# An antibody Fv against a ureidoglycine aminohydrolase cupin domain

Aromatic rings and prolines lie among acidic and basic side chains at this site, so a binder must cover nonpolar surface without leaving buried charges unpaired. The target is a gammaproteobacterial (S)-ureidoglycine aminohydrolase cupin domain-containing protein. Nothing here is measured: all structures and outcomes are computed predictions.

Target sequence: MPVTIDKVVAFSHHPLAPTASEPPPERRFEGTPKQGTANYFTDSTRQLDAGFWESEPGKWHAVSERNEFCYILEGHVRIADEQGNSKDFRKGDAFMIPYGFKGTWQILEFTKKYYVIFVPESR

Starting Fv: VH: QVQLVQSGAEVKKPGASVKVSCKASGYYFNIYTVHWVRQAPGQGLEWMGEIHPQLGSTNYNEKFNTRVTMTRDTSTSTVYMELSSLRSEDTAVYYCVLNVKFIGMASMFYWGQGTTVTVSS VL: DIQLTQSPSFLSASVGDRVTITCSASTSLLFLEWYQQKPGKAPKLLIYTADFLASGVPSRFSGSGSGTEFTLTISSLQPEDFATYYCHQLHDGRWTFGQGTKLEIK

In silico complex, binder last:
Amino acid sequence: MPVTIDKVVAFSHHPLAPTASEPPPERRFEGTPKQGTANYFTDSTRQLDAGFWESEPGKWHAVSERNEFCYILEGHVRIADEQGNSKDFRKGDAFMIPYGFKGTWQILEFTKKYYVIFVPESR
Amino acid sequence: QVQLVQSGAEVKKPGASVKVSCKASGYYFNIYTVHWVRQAPGQGLEWMGEIHPQLGSTNYNEKFNTRVTMTRDTSTSTVYMELSSLRSEDTAVYYCVLNVKFIGMASMFYWGQGTTVTVSS
Amino acid sequence: DIQLTQSPSFLSASVGDRVTITCSASTSLLFLEWYQQKPGKAPKLLIYTADFLASGVPSRFSGSGSGTEFTLTISSLQPEDFATYYCHQLHDGRWTFGQGTKLEIK
């Protein structure tokens, strides 16, 4: 069966309202950041998700259970490893966080991003 | 404030089917998966499978693949697990477990209270 | 697919003892959970991602390990710690539990 244009998902044409959440207390280092996620696409194998994410300022324990592509639409993100070495990302920056990364996410200004997340399947 | 409330205990005869419900409240579940785990008396925890509530897609443990069906009703925030062709060894407590997949964080798990299913003649 | 083997399966200990439970995986894992379960109750998460303490869990509990070998330690056993303990992995969304370790009062 061919995949036709009706299967092409445009995030901007039919925007989803983000689902609200926040990191639980045991994972927070700073702030109580209110976050939002709008997941626009999940592939049929459930290995790939793509969507929109936003967060108020805060800092929390980061554990990457999936490979994640991030494209920053606005704001300021600092990603640090367990040794404290960090990288900063701002509007227009793209980055990958690989499966297995442990460290911290810090949101220094209200941040919006697109994401694509992929988890390898063992079978 | 996330709560998972399961349907009540069931007593069934061998060969029958049972359908256990799991209703989520205090949360929107369209970005999460729900797992089912059972525990026979005096035994360990056994994973049965998962359902992705938004897509309705499922992933079953091969042990149960021919007998288990997981479904959902997004309008009531409820998922279901149906086990057919029941045997006495299916006597167990059945748990639903919400797996919250958070961006950039480890999974969070919320357990239902459990549903006891007894299969006896 | 992924198998988790706990050791010991049964442990008898006294209040105040230091106890250690191990979990061996059939393949290298980056993430492993530890659960505590008391009779008639749903399992309660103690440790996530091998070494991080879950909310509300006393500091006498700790986790360690990487690769294929993981350890749960209780530094000074309390009366409320007598329970069954399970390790758990969630790789690929397919869950596996260890067979459990029953910890009883001596």

H: and L: mark the binder's heavy and light chains, and unprefixed residues belong to the target. Numbering runs sequentially along each chain rather than following an antibody scheme. Each trial modifies the parent, the best design so far.

## H:G104H/L:F52Y

Introducing H:G104H/L:F52Y is predicted to raise binding. In CDR-H3, H:Gly104 offers only a backbone hydrogen bond to Val63. Histidine keeps it, lies against Trp53 and Trp105, and hydrogen-bonds to Glu68 and Lys113. A ring that both donates and accepts hydrogen bonds suits this mixed environment.

In CDR-L2, L:Phe52 rests against His61. Tyrosine adds hydrogen bonds to His61 and Glu82 and reaches Lys102, while H:His52 loses contact with Arg46. Either replacement could supply the gain, and both enter the parent.

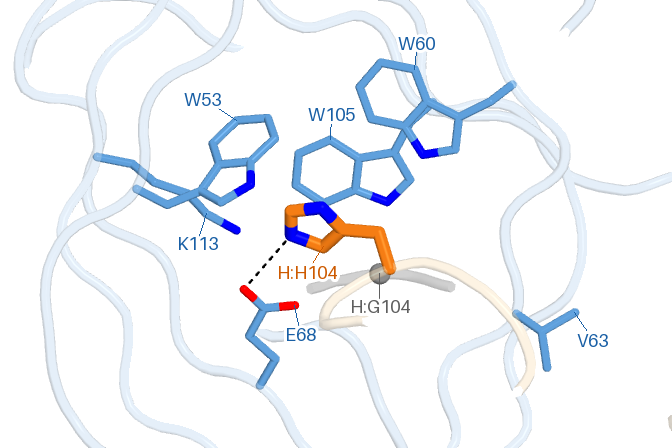
H:G104H among Trp53, Trp105, Glu68 and Lys113, with the old side chain gray, the new one orange and target residues blue. Dashes in these pictures mark polar contacts in a single prediction; the text counts only contacts that most of the models share.

## H:F29T/H:I103D

For H:F29T/H:I103D, predicted binding moves in neither direction. Position 29 in CDR-H1 has no steady target contact as either residue. H:Ile103 in CDR-H3 touches Trp53, Tyr115 and Ile117. Aspartate keeps only Trp53 of these, but hydrogen-bonds to it and to Thr37. H:Lys101 also gains a salt bridge to Glu65, though it sits near the like-charged Arg66. Polar gains may offset the lost nonpolar contact. The parent stays.

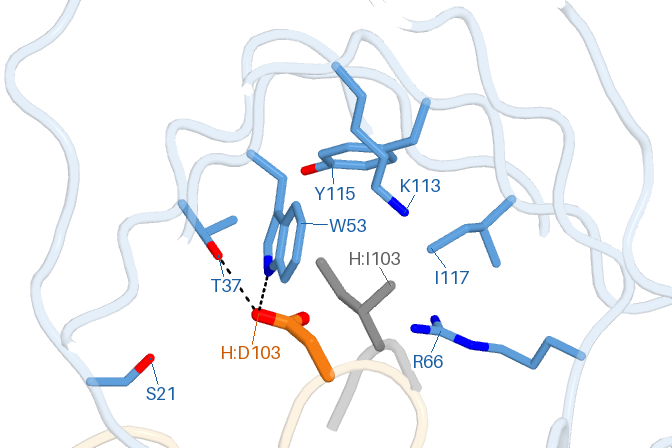
H:I103D with Thr37, Trp53, Tyr115 and Ile117.

## H:S107A/L:L30R/L:Y48W/L:Y52M

Given H:S107A/L:L30R/L:Y48W/L:Y52M, the binder is expected to bind worse. Alanine at CDR-H3 position 107 loses serine's side-chain hydrogen bond to Glu65, although its backbone bonds to Glu65 and Arg27. Framework L:Trp48 still touches Arg27 and His61 but lacks tyrosine's hydrogen bond to His61. L:Met52 keeps only a nonpolar contact with His61, and L:Arg30 in CDR-L1 meets Tyr99 as leucine does.

Removing these hydroxyls plausibly costs more than a new hydrogen bond from L:Thr49 to Lys102 returns. None of the replacements is kept.

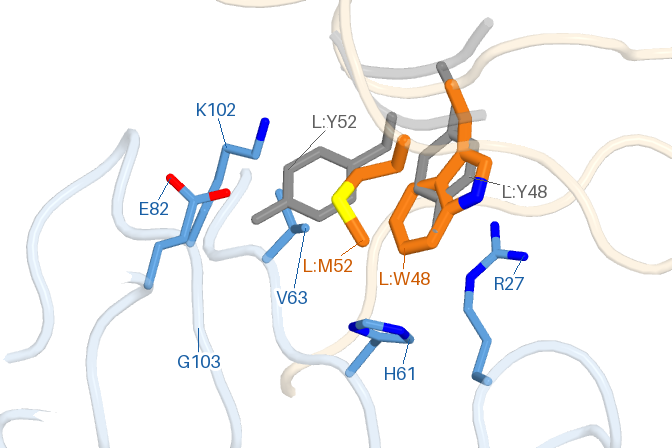
L:Y52M and L:Y48W with Arg27, His61, Glu82 and Lys102.

## L:L30I/L:S55N

With L:L30I/L:S55N, modelled binding stays about where it is. Isoleucine preserves leucine's contact with Tyr99 and adds Gly100, while asparagine in CDR-L2 sits against Glu26 as serine does. H:His52 regains Arg46, and L:Phe31 loses Lys102. These conservative replacements appear to trade only minor contacts, and the parent is unchanged.

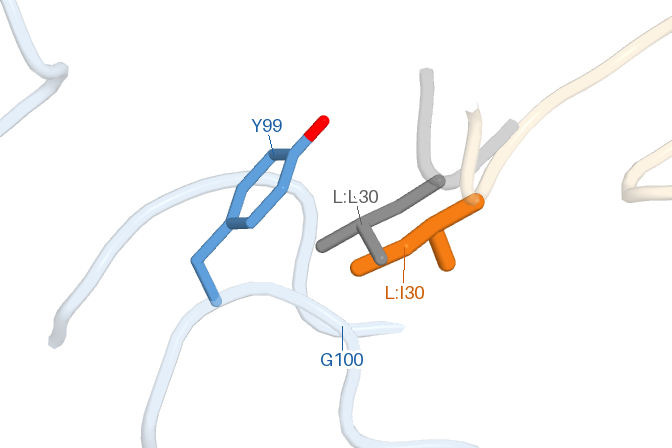
L:L30I beside Tyr99 and Gly100.

## H:H104L/H:M108E

Judged against the parent, H:H104L/H:M108E confers diminished predicted binding. The variant has no reliable placement on the target, so any explanation rests on the parent's contacts. Leucine cannot reproduce the side-chain hydrogen bonds from H:His104 to Glu68 and Lys113. H:Met108, also in CDR-H3, lies along Pro24, Glu26 and Arg27, where glutamate would put a charge beside a proline and another acid. Either could be responsible, and both are dropped.

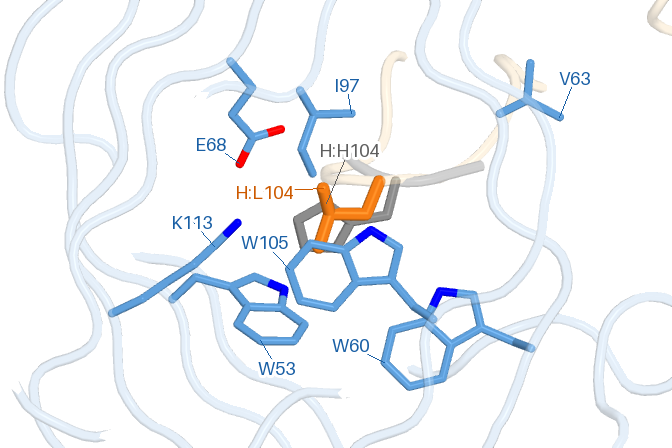
H:H104L among Trp53, Glu68, Trp105 and Lys113.

## L:L30Y/L:F31W/L:T49E/L:H91Y

L:L30Y/L:F31W/L:T49E/L:H91Y greatly weakens the predicted interaction, and the new contacts cannot be read with confidence. In the parent, L:Leu30 touches Tyr99, and L:Phe31 fits between the Val63–Glu65 loop and Tyr99, Gly100 and Lys102. L:Thr49 in CDR-L2 meets Val63 and bonds to Lys102 through its backbone, while L:His91 in CDR-L3 only grazes the target.

Every replacement is larger, so crowding is plausible, as is a poor fit for glutamate against Val63. The parent stands.

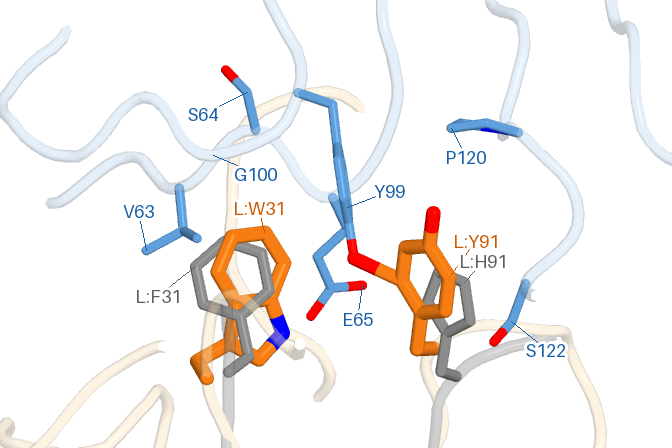
L:F31W and L:H91Y with Val63, Glu65, Tyr99 and Ser122.

## L:L30T/L:F31S

Introducing L:L30T/L:F31S is expected to lower binding. Threonine touches Gly100 instead of Tyr99. Serine gives up the broad footprint of L:Phe31 and merely brushes Glu65, and L:Tyr48 loses its hold on His61. The small polar side chains probably leave this surface uncovered. The missing ring accounts for more of the lost contact, but its effect is not isolated. Neither replacement is retained.

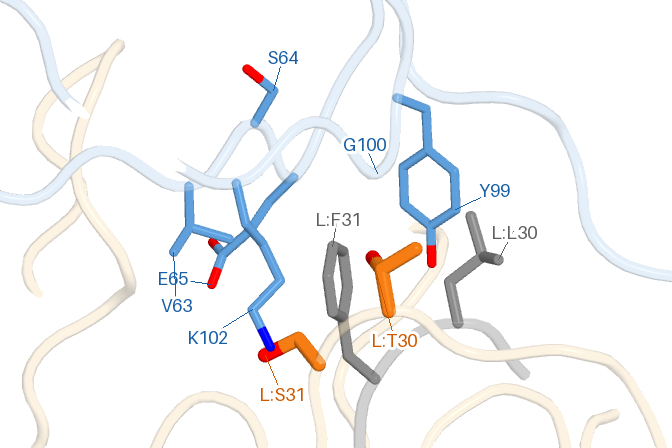
L:F31S and L:L30T with Val63, Glu65, Tyr99 and Gly100.

## H:H52T/H:H104Y/H:A106P/L:T49L

For H:H52T/H:H104Y/H:A106P/L:T49L, predicted binding falls sharply, leaving no dependable bound arrangement. H:His52 in CDR-H2 has only a glancing contact with Arg46 to lose. Tyrosine may be too long for the space H:His104 occupies by Trp53 and Trp105. H:Ala106 in CDR-H3 touches Val63 and makes a backbone hydrogen bond to Arg27, which proline could disturb by restricting the loop. Leucine adds bulk where L:Thr49 also meets Val63. These causes cannot be separated, and the set is discarded.

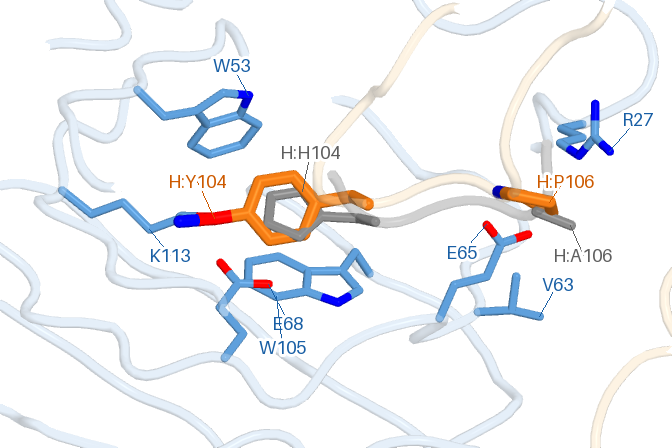
H:H104Y and H:A106P with Arg27, Trp53, Val63 and Trp105.

## H:F29Y/L:D92N

Given H:F29Y/L:D92N, the binder is predicted to bind better. H:Phe29 has no steady partner, whereas tyrosine lies against Ser21 and hydrogen-bonds to the Glu22 backbone. H:Asn30 now reaches Thr19, and H:His52 contacts Arg46.

In CDR-L3, asparagine surrenders the hydrogen bond of L:Asp92 to Ser122 and its salt bridge to Arg123, only skimming the target's tail. The contacts therefore suggest that CDR-H1 supplies the gain, though the replacements are not tested separately. Both carry forward.

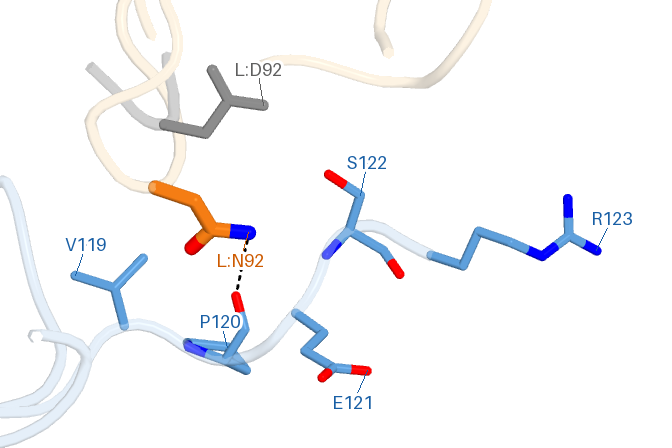
L:D92N beside Val119, Pro120, Glu121, Ser122 and Arg123.

## H:N30P/H:I31L/H:T33D/L:G93R

With H:N30P/H:I31L/H:T33D/L:G93R, modelled binding improves. In CDR-H1, proline keeps asparagine's contact with Thr19 and adds Thr37, and leucine reaches Asn39 and Asp49 where isoleucine has no steady contact. H:Thr33 hardly meets Arg46, but aspartate forms a salt bridge with it. L:Arg93 in CDR-L3, replacing a glycine with no stable contact, lies along Arg46 and hydrogen-bonds to its backbone despite their like charges.

H:Tyr29 switches its hydrogen bond from Glu22 to Thr37, and the H:Lys101 backbone bonds to Arg66. Wider strand coverage and charge pairing at Arg46 may both help. All four replacements join the parent.

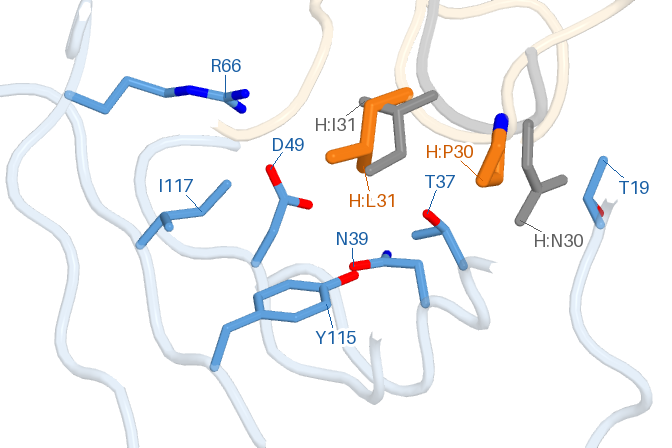
H:N30P and H:I31L with Thr19, Thr37, Asn39 and Asp49.

## H:L31E/H:I51G

Relative to the parent, H:L31E/H:I51G gives weaker predicted binding. Glutamate gains a salt bridge to Arg66, but trades leucine's contacts with Asn39 and Asp49 for a charge close to that aspartate. Glycine removes the faint contact of H:Ile51 with Arg46 and may loosen CDR-H2.

The hydrogen bonds from H:Tyr29 to Thr37 and H:Lys101 to Arg66 disappear. New contacts from H:Phe102 to Pro24 and from L:Tyr48 to Arg27 and His61 apparently fail to compensate. The parent is retained.

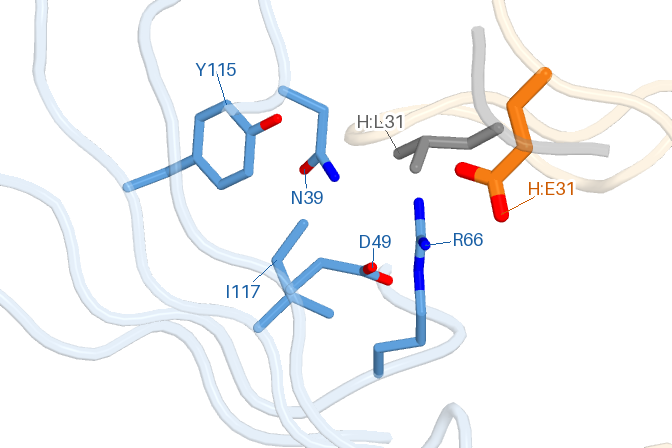
H:L31E with Asn39, Asp49 and Arg66.

## H:I103W/L:T49R

H:I103W/L:T49R severely weakens the computed interaction, and the Fv has no trustworthy position on the target. H:Ile103 rests against Tyr115, where tryptophan would need much more room. Arginine would replace the compact L:Thr49 beside Val63 and bring a positive charge near Lys102. Crowding or repulsion could explain the result. Neither replacement carries forward.

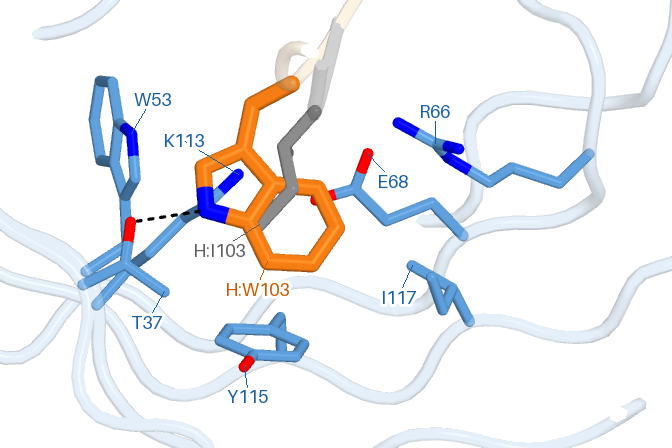
H:I103W with Trp53, Tyr115 and Ile117.

## H:S57T/L:Y52R

Introducing H:S57T/L:Y52R is predicted to leave binding essentially intact. In CDR-H2, threonine loses the backbone hydrogen bond of H:Ser57 to Arg46 and remains only in light contact. L:Arg52 still lies against His61 and hydrogen-bonds to it, but lacks tyrosine's bond to Glu82. Both lost bonds therefore look dispensable here. The parent stays.

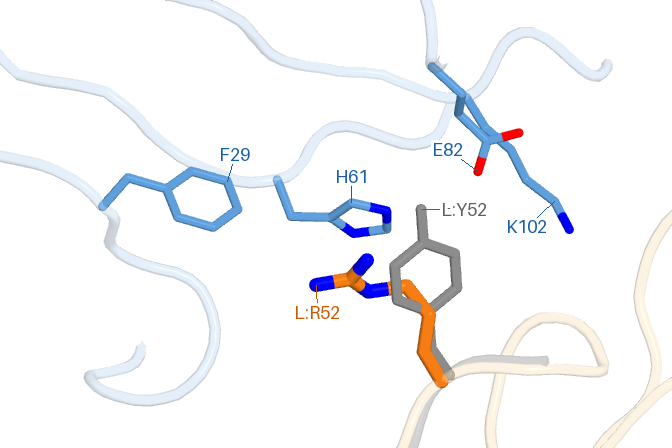
L:Y52R with His61, Glu82 and Lys102.

## H:D33S/H:M105T

For H:D33S/H:M105T, predicted binding drops steeply. Serine loses the salt bridge from H:Asp33 to Arg46. H:Met105 in CDR-H3 covers Pro23, Pro24 and Trp60 and makes a backbone hydrogen bond to Val63. The shorter threonine exchanges all of this for hydrogen bonds to Arg27 and the His61 backbone.

H:Tyr29 also releases Thr37, and L:Arg93 loses its bond to Arg46, although H:Phe102 and L:Tyr48 gain contacts. Losing the charge pair, the nonpolar cover or both probably drives the fall. Both replacements are dropped.

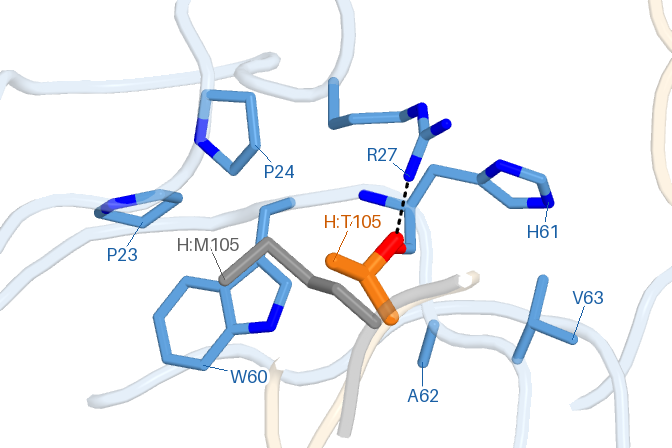
H:M105T with Pro23, Pro24, Arg27, Trp60 and Val63.

## The resulting design

The best design combines H:F29Y/H:N30P/H:I31L/H:T33D/H:G104H with L:F52Y/L:D92N/L:G93R. Its predicted binding is far better than that of the starting Fv, and its modelled interface is moderately confident.

Final Fv: VH: QVQLVQSGAEVKKPGASVKVSCKASGYYYPLYDVHWVRQAPGQGLEWMGEIHPQLGSTNYNEKFNTRVTMTRDTSTSTVYMELSSLRSEDTAVYYCVLNVKFIHMASMFYWGQGTTVTVSS VL: DIQLTQSPSFLSASVGDRVTITCSASTSLLFLEWYQQKPGKAPKLLIYTADYLASGVPSRFSGSGSGTEFTLTISSLQPEDFATYYCHQLHNRRWTFGQGTKLEIK

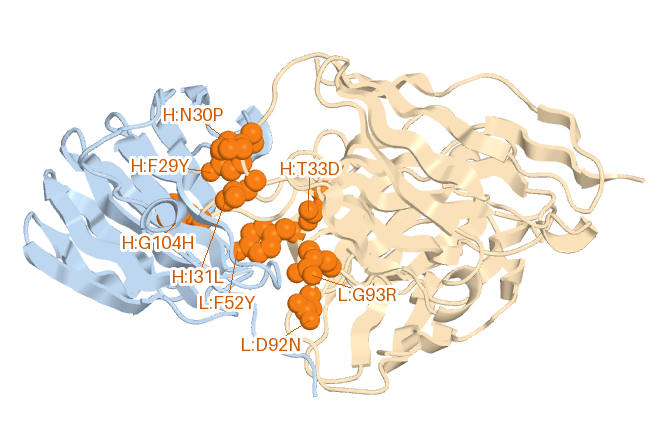
The final complex, with the target pale blue, the binder pale orange and side chains that differ from the start as orange spheres.

## What this target wants

Every trial combines replacements, so preferences at single positions are inferences. The predictions favor a CDR-H3 with a compact polar ring, H:His104, between Trp53, Trp105, Glu68 and Lys113, and a long nonpolar side chain, H:Met105, over Pro23, Pro24 and Trp60. Backbone hydrogen bonds to Val63, Arg27 and Glu65 hold this loop alongside the target.

In CDR-H1, they favor H:Tyr29, H:Pro30 and H:Leu31 across the strands bearing Thr19, Thr37 and Asn39. Arg46 is best matched by acids, here H:Asp33 and H:Glu50. On the light chain, they favor phenylalanine at L:31, leucine or isoleucine at L:30, compact threonine at L:49, and tyrosine or arginine at L:52 to hydrogen-bond with His61.

They argue against added bulk around Val63 and Tyr115, against shrinking L:Phe31 or H:Met105 to small polar residues, and against an acid beside Asp49. A new salt bridge or hydrogen bond does not by itself improve predicted binding when it comes at the cost of close nonpolar contact.